The target is a DUF1893 domain-containing protein from Bacillota.

Target sequence: MDNLKVAKEKMIIDNRSLVVVKNGQIVFESSKKGIVPMYDLYNEGLTGKIYISDRFIGGGAAKFILNFEASTVEVFTNIISKGALNLLESKGIKVEYKKIVDKILNRTGDDFCPVEKISMENDDFNVFYNKLRDFLLQTKQI

Starting minibinder sequence: MEEFDFDEFSSPKLDIELMRFLNEDGTLSLVLQYNGPGFLYREVDVKNKKEAKEVAKEFVKEVKEKLKKQ

Predicted complex (target, then binder):
């Protein structure tokens, strides 16, 4: 049984942004934009060993992955930032990716995207989470 | 002065998402995604912001043509 392959194929074939597999079964899937799927996944409170396919992974997504109650075994992504890859691998998570990038940029291309800025400015997960939640509420993404 | 204006490229009305990534060599990776009927996804490397704008304009044109046929 290849749990990561199941997650990856669901994401690609059905155009999902995030798919999570546990014990060979899809236990979470989303087509929402940005960081919202990771935010929703965190609040599901999943436990056990999980395998994640996520279309794009930056530092914010990496922080979520490292702070789930569940233990993430392996991740697939199309595009991952250098910082996110280093962080996940330093914690023993196996990462398969198509492309590594330096930065995830904002709308105008002149700075980091807002989620990445919040992540970079706040090392503590609880502070990051609360500031991210406030941002998502203010921008009506949740 | 003004490098980019992506208002027509990231349009909630057309359900188009544009993401930009900076590569280590200074080039850009773009992801353009149309989430409406038919779904369209394009990932492309471009040398600079001018090329990014050209690619985004072509993607929007493709989406508009798709909507005319529906």
């Amino acid at each position: 049984m290849d749990n990561l392959k199941v997650a990856k194929e669901k994401m690609i074939i059905d155009n999902r942004s995030l798919v999570v597999v546990k014990n060979g079964q899809i236990v979470f899937e989303s087509s929402k934009k940005g960081i919202v799927p990771m935010y929703d996944l965190y609040n599901e409170g999943l436990t056990g060993k999980i395998y994640i396919s996520d279309r794009f992974i930056g530092g914010g997504a990496a922080k979520f992955i490292l702070n789930f109650e569940a233990s993430t075994v392996e991740v697939f992504t199309n595009i991952i930032s250098k910082g996110a890859l280093n962080l996940l691998e330093s914690k023993g998570i196996k990462v398969e990716y198509k492309k590594i990038v330096d930065k995830i940029l904002n709308r105008t291309g002149d700075d980091f995207c807002p989620v990445e800025k919040i992540s970079m400015e706040n090392d503590d997960f609880n502070v990051f989470y609360n500031k991210l939640r406030d941002f998502l509420l203010q921008t009506k993404q949740i | 002065m003004e490098e980019f204006d992506f208002d027509e490229f990231s349009s909630p009305k057309l359900d188009i998402e544009l993401m930009r990534f900076l590569n280590e060599d200074g080039t850009l990776s773009l992801v353009l995604q149309y989430n409406g009927p038919g779904f369209l996804y394009r990932e492309v490397d471009v040398k600079n912001k001018k090329e990014a704008k050209e690619v985004a304009k072509e993607f929007v044109k493709e989406v508009k043509e798709k909507l005319k046929k529906q």

All structures and binding outcomes described here are computed, not measured.

The binder's L22, in its first strand, forms backbone hydrogen bonds with the target's D102 and K103 and rests against K103 and L105. What does L22I do?

Prediction: The design is less likely to bind, by the model, which finds no reliable placement for it. Isoleucine is just as hydrophobic, but it branches nearer the backbone, so shape probably matters here. The starting design remains the parent.

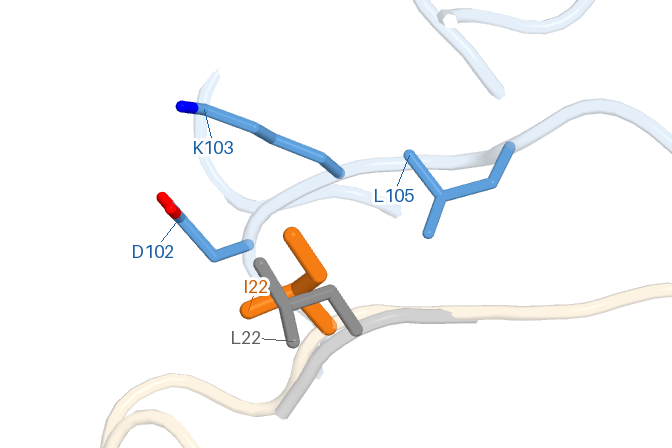
L22I beside the target's D102, K103 and L105, with the old side chain gray, the new one orange and target residues blue. Dashes in these pictures mark polar contacts in a single prediction; the text follows the consensus of the predictions, so the two can differ.

On the same strand, M19 touches the target's F56, while F21 lies against F56, I79, V101 and I104. How do M19F and F21Y fare together?

Prediction: Predicted affinity is much lower, and the binding position becomes uncertain. A rigid ring at 19 may crowd F56, or tyrosine's hydroxyl may be unwelcome among nonpolar groups. Neither change is kept.

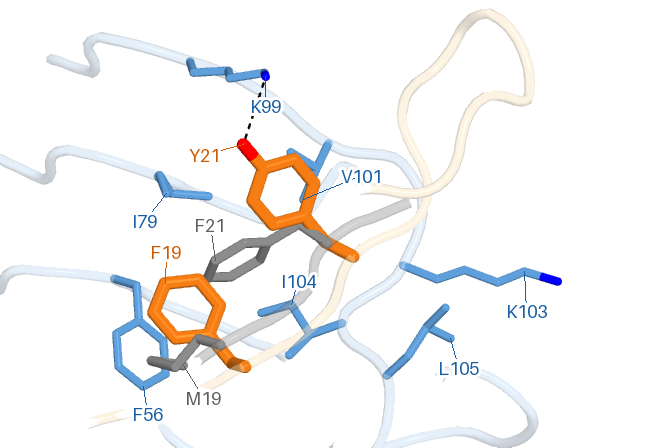
M19F and F21Y with target residues including F56, I79, V101 and I104.

V31, in the binder's second strand, also touches the target's F56. What if V31F accompanies F21V, at the position facing that hydrophobic patch?

Prediction: Predicted binding is reduced, with no dependable model of the complex. A ring at 31 apparently cannot replace the one at 21, though either change could be responsible. The parent stays.

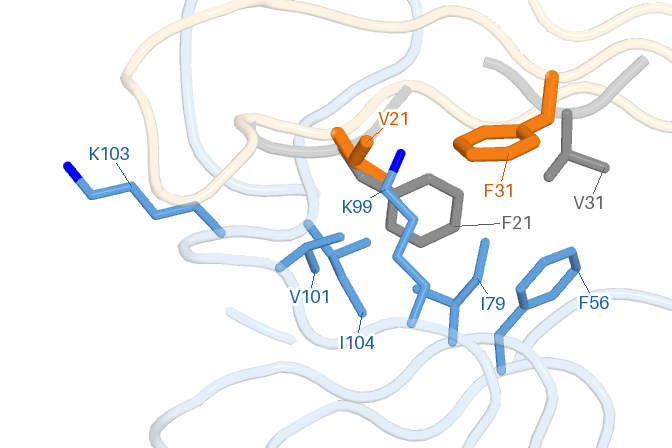
F21V and V31F near the target's F56, I79, V101 and I104.

What follows from pairing F21L, over the target's hydrophobic patch, with L22Y, against its K103 and L105?

Prediction: By the model, this design is far less likely to bind and has no settled position. Leucine may underfill the patch, or tyrosine may be too bulky beside the paired strands. Both changes are dropped.

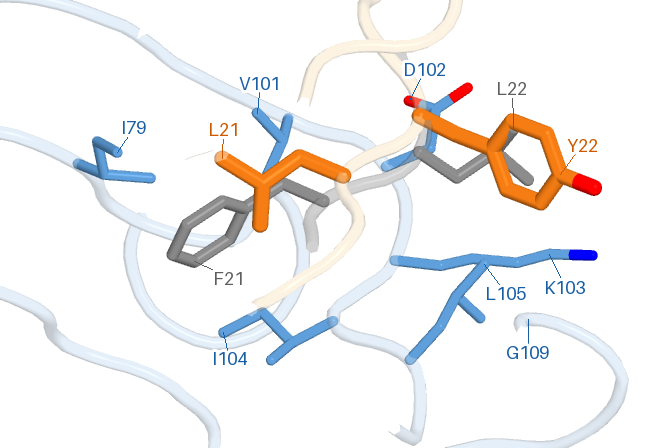
F21L and L22Y along the target's V101 to L105, with I79 also shown.

In the binder's first helix, F6 has no consistent target contact and S10 only grazes the target's R107. What do F6A and S10D do?

Prediction: Predicted affinity is higher. A6 and D10 both meet R107, and D10 forms a salt bridge with it. The binder's E17 also gains a salt bridge to the target's R55, while R20 loses its packing against L105. Pairing an acid with arginine is a plausible source of the gain, but neither change is tested alone. This design becomes the parent.

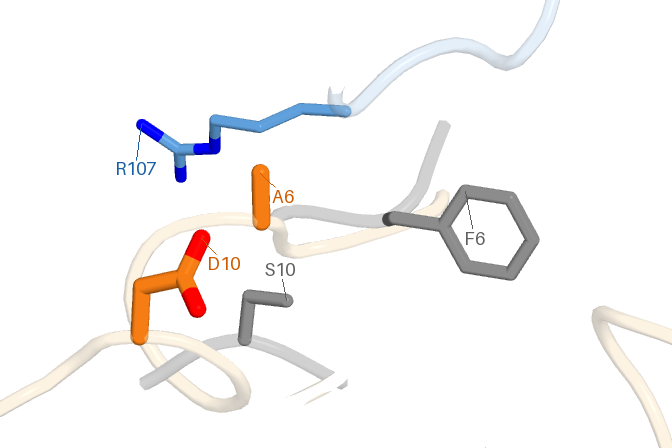
F6A and S10D beside the target's R107.

L22 still sits on the target's K103 and L105, its backbone bonded to D102 and K103. What is the effect of L22D?

Prediction: Predicted binding is greatly reduced, and the model cannot place the binder with confidence. Despite the nearby lysine, aspartate probably suits this site poorly: it offers little nonpolar surface and is unfavorable in strands. L22 stays.

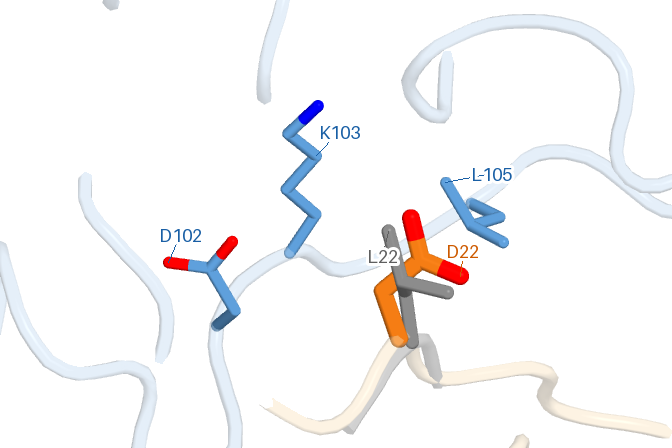
L22D with the target's D102, K103 and L105.

F39, in a binder loop, leans on the target's N15. How does F39Q compare?

Prediction: The design is less likely to bind, by the model. Q39 keeps the contact and adds a hydrogen bond to N15, but the binder loses its E17 bridge to R55 and its R20 packing on R107. An exposed hydrogen bond competes with water and may be worth less than the ring's broad surface. F39 is retained.

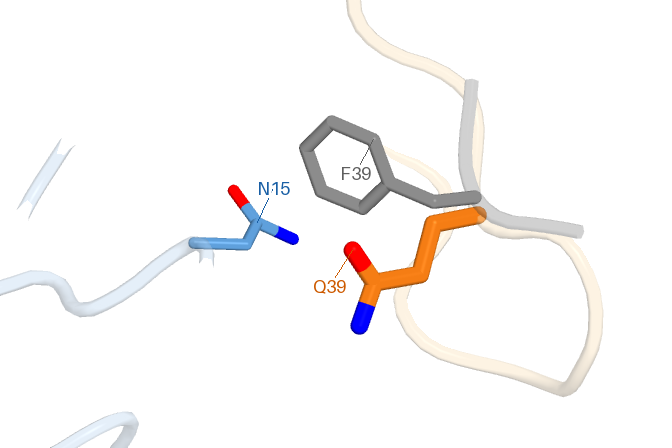
F39Q next to the target's N15.

The binder's R20 pairs its backbone with the target's L105, lies against R107 and hydrogen bonds to that residue's backbone. What happens with R20N plus F21H, at the hydrophobic patch next door?

Prediction: Predicted affinity is far lower, and no trustworthy arrangement emerges. Asparagine may weaken the strand, and histidine brings polar atoms to a nonpolar surface; their shares cannot be separated. The parent stands.

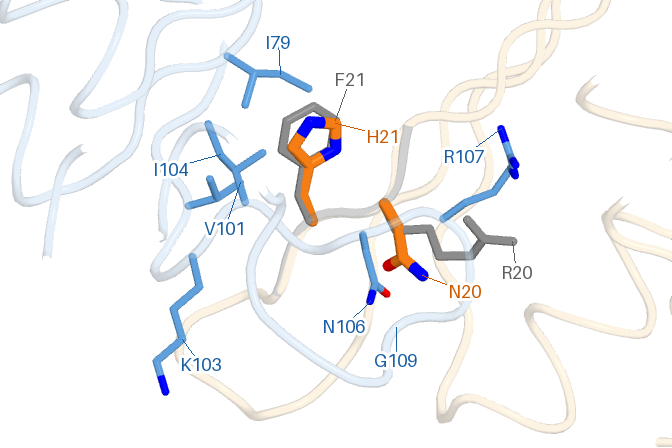
R20N and F21H with target residues including I79, V101, I104 and R107.

K49, in the binder's second helix, hydrogen bonds to the backbone of the target's T108. What does K49S do?

Prediction: Predicted binding is essentially unchanged. Serine makes no lasting contact, and D10 loses its packing against the target's R107. The lysine's hydrogen bond seems to contribute little. The parent keeps K49.

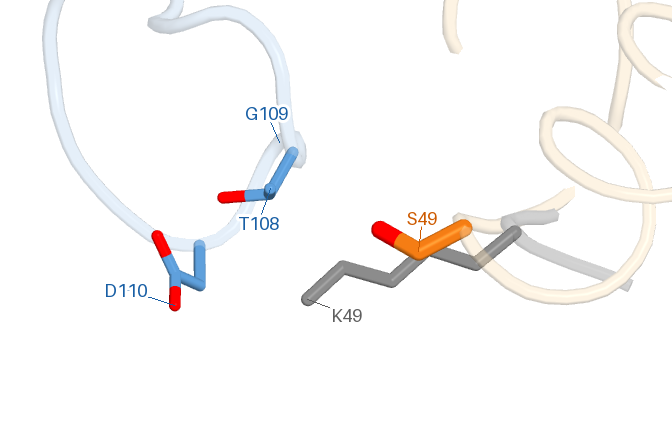
K49S near the target's T108, G109 and D110.

The binder's Q33, in its second strand, hydrogen bonds to the target's R55. How does Q33I fare?

Prediction: The model rates this design more likely to bind. I33 packs against both R55 and F56, and the binder's Y41 gains a hydrogen bond to the target's N78, although the E17 bridge to R55 disappears. Isoleucine favors strands and probably extends the hydrophobic cover over F56. This is the new parent.

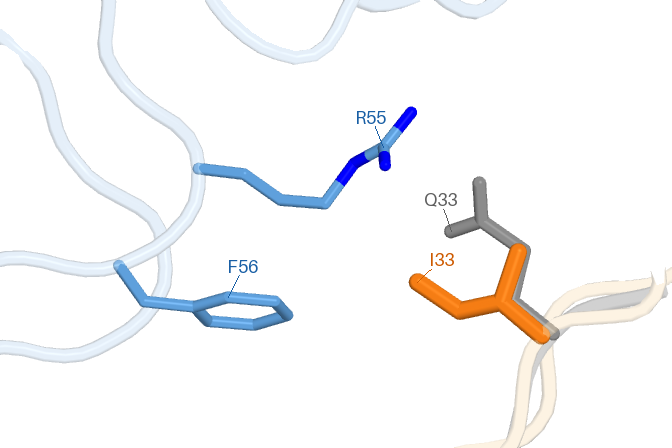
Q33I with the target's R55 and F56.

R20 still pairs with the backbone of the target's L105 and reaches R107. What comes of R20L?

Prediction: Predicted binding is improved. L20 gives up the R107 contacts, keeps the backbone pairing and packs against L105. The gain plausibly comes from this leucine-to-leucine contact, which a short polar residue would struggle to supply, and perhaps from removing a positive charge beside R107. The change is carried forward.

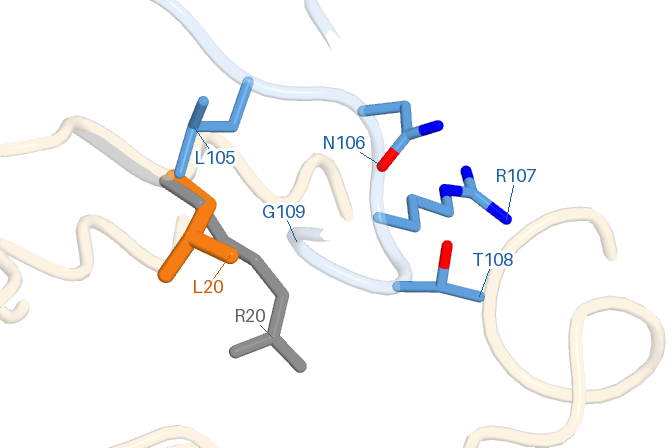
R20L along the target's L105 to G109.

E24, in a binder loop, forms a salt bridge with the target's K82. What does reversing the charge with E24R do?

Prediction: Predicted affinity is about the same, even though R24 puts a positive charge near K82. These flexible side chains may be well enough solvated that neither attraction nor repulsion matters much. E24 remains in the parent.

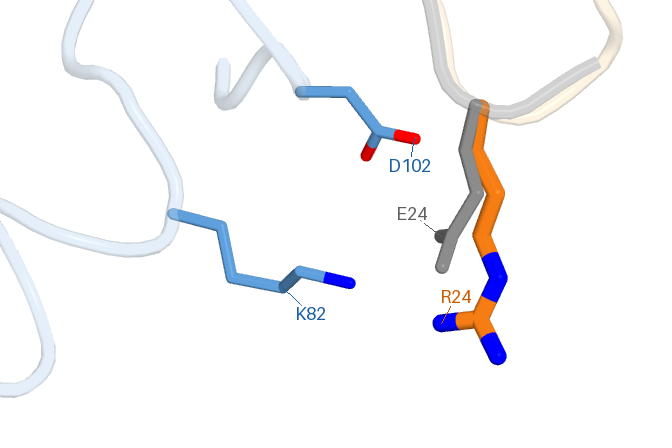
E24R with the target's K82 and D102.

F21 covers the target's F56, I79, V101 and I104, while E43, in the binder's third strand, only brushes I79 and K99. What do F21H and E43D do together?

Prediction: Predicted binding is reduced. H21 retains I79, V101 and I104 but loses F56. D43 bridges to the target's K99 and the binder's Y41 meets F56, while the binder's I16 and E17 lose hydrogen bonds to K33 and G34, and I33 leaves R55. Poorer coverage of the patch is a likely cause, though E43D may contribute. Neither is kept.

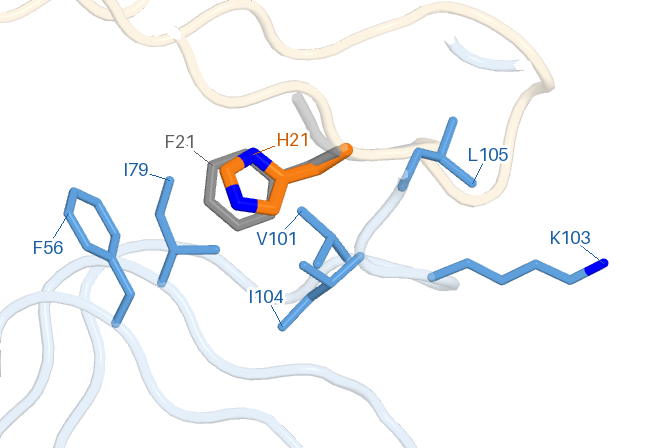
F21H among target residues including F56, I79, V101 and I104.

The binder's A6 now makes only slight contact with the target's R107, while K49 bonds to the T108 backbone and touches G109. What is the result of A6W with K49I?

Prediction: Predicted affinity is higher. W6 packs against R107, and I49 against T108. An indole ring is a good partner for arginine, and isoleucine suits threonine's methyl group, so either or both may help. The design becomes the parent.

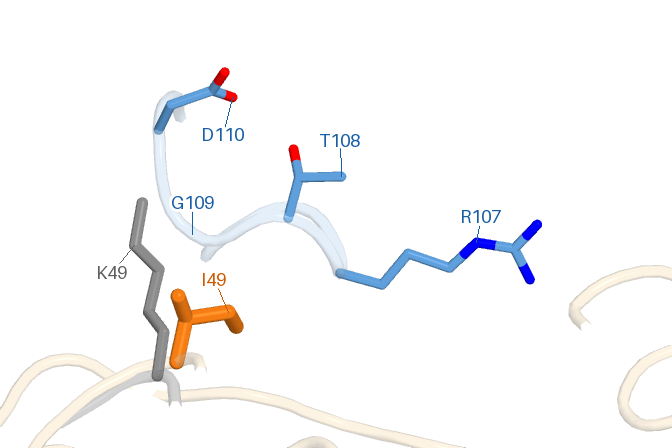
K49I beside the target's R107, T108, G109 and D110.

E17, in the binder's first strand, rests on the target's K33 and hydrogen bonds to the G34 backbone. What does shortening it with E17D do?

Prediction: By the model, binding is about as likely as before. D17 keeps the K33 contact but loses the bond to G34, which therefore seems dispensable. The parent is unchanged.

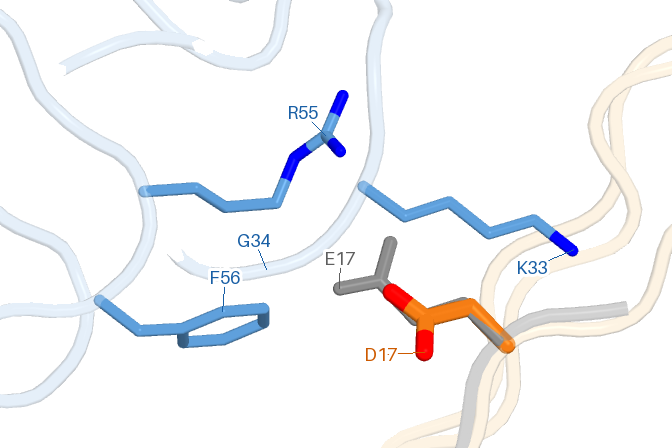
E17D near the target's K33, G34, R55 and F56.

Its neighbor L18 lies against the target's R107. How does L18Q compare?

Prediction: There is no appreciable change in predicted affinity. Q18 scarcely reaches R107, suggesting that this contact is minor, perhaps because the binder's W6 and D10 already engage the arginine. L18 stays.

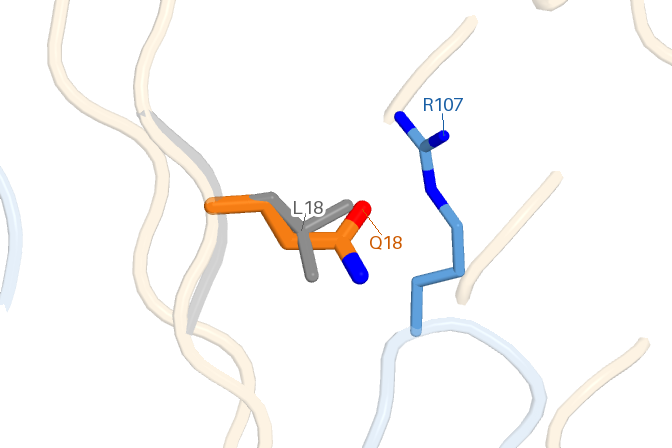
L18Q beside the target's R107.

The binder's F39 still rests on the target's N15. What happens when F39G removes its side chain?

Prediction: Predicted affinity is lower. G39 hardly contacts N15. The binder's Y34, N35 and Y41 gain contacts with the target's N15, R55 and F56, respectively, but D15 loses its bridge to K33 and L18 leaves R107. Since glutamine also lowers predicted affinity here, the ring may both cover N15 and steady the loop. The change is dropped.

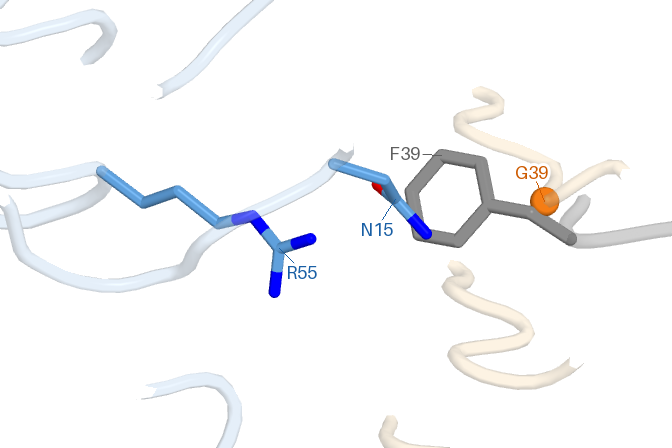
F39G with the target's N15 and R55.

The best design overall is the one made by A6W and K49I. Relative to the start it carries F6W, S10D, R20L, Q33I and K49I, its predicted binding is greatly improved, and its interface is modelled with confidence.

Final sequence: MEEFDWDEFDSPKLDIELMLFLNEDGTLSLVLIYNGPGFLYREVDVKNIKEAKEVAKEFVKEVKEKLKKQ

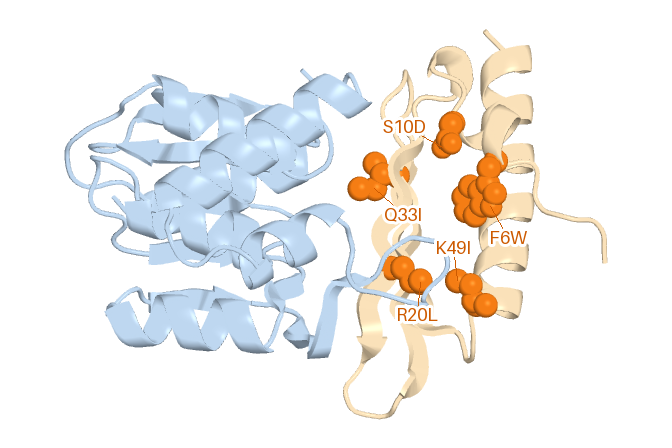
The final complex, with the target pale blue, the binder pale orange and side chains that differ from the start as orange spheres.

The predictions favor a binder whose first strand pairs with the target's D102, K103 and L105 through positions 20 and 22, with leucine at both. Between them, F21 covers the target's F56, I79, V101 and I104, while M19, V31 and I33 add nonpolar contact with F56. Isoleucine is preferred to glutamine at 33, and phenylalanine to glutamine or glycine at 39. Around the target's R107 and T108, the model favors W6, D10 and I49, although each arrives in a paired change and its own contribution is uncertain.

The predictions argue against isoleucine or aspartate at 22 and against replacing F21: every design that does so has lower predicted affinity, though always with a second change. Binder positions 17, 18 and 24 tolerate the substitutions tried. On this target, well-fitted nonpolar side chains around the paired strand appear to matter more than most individual polar contacts.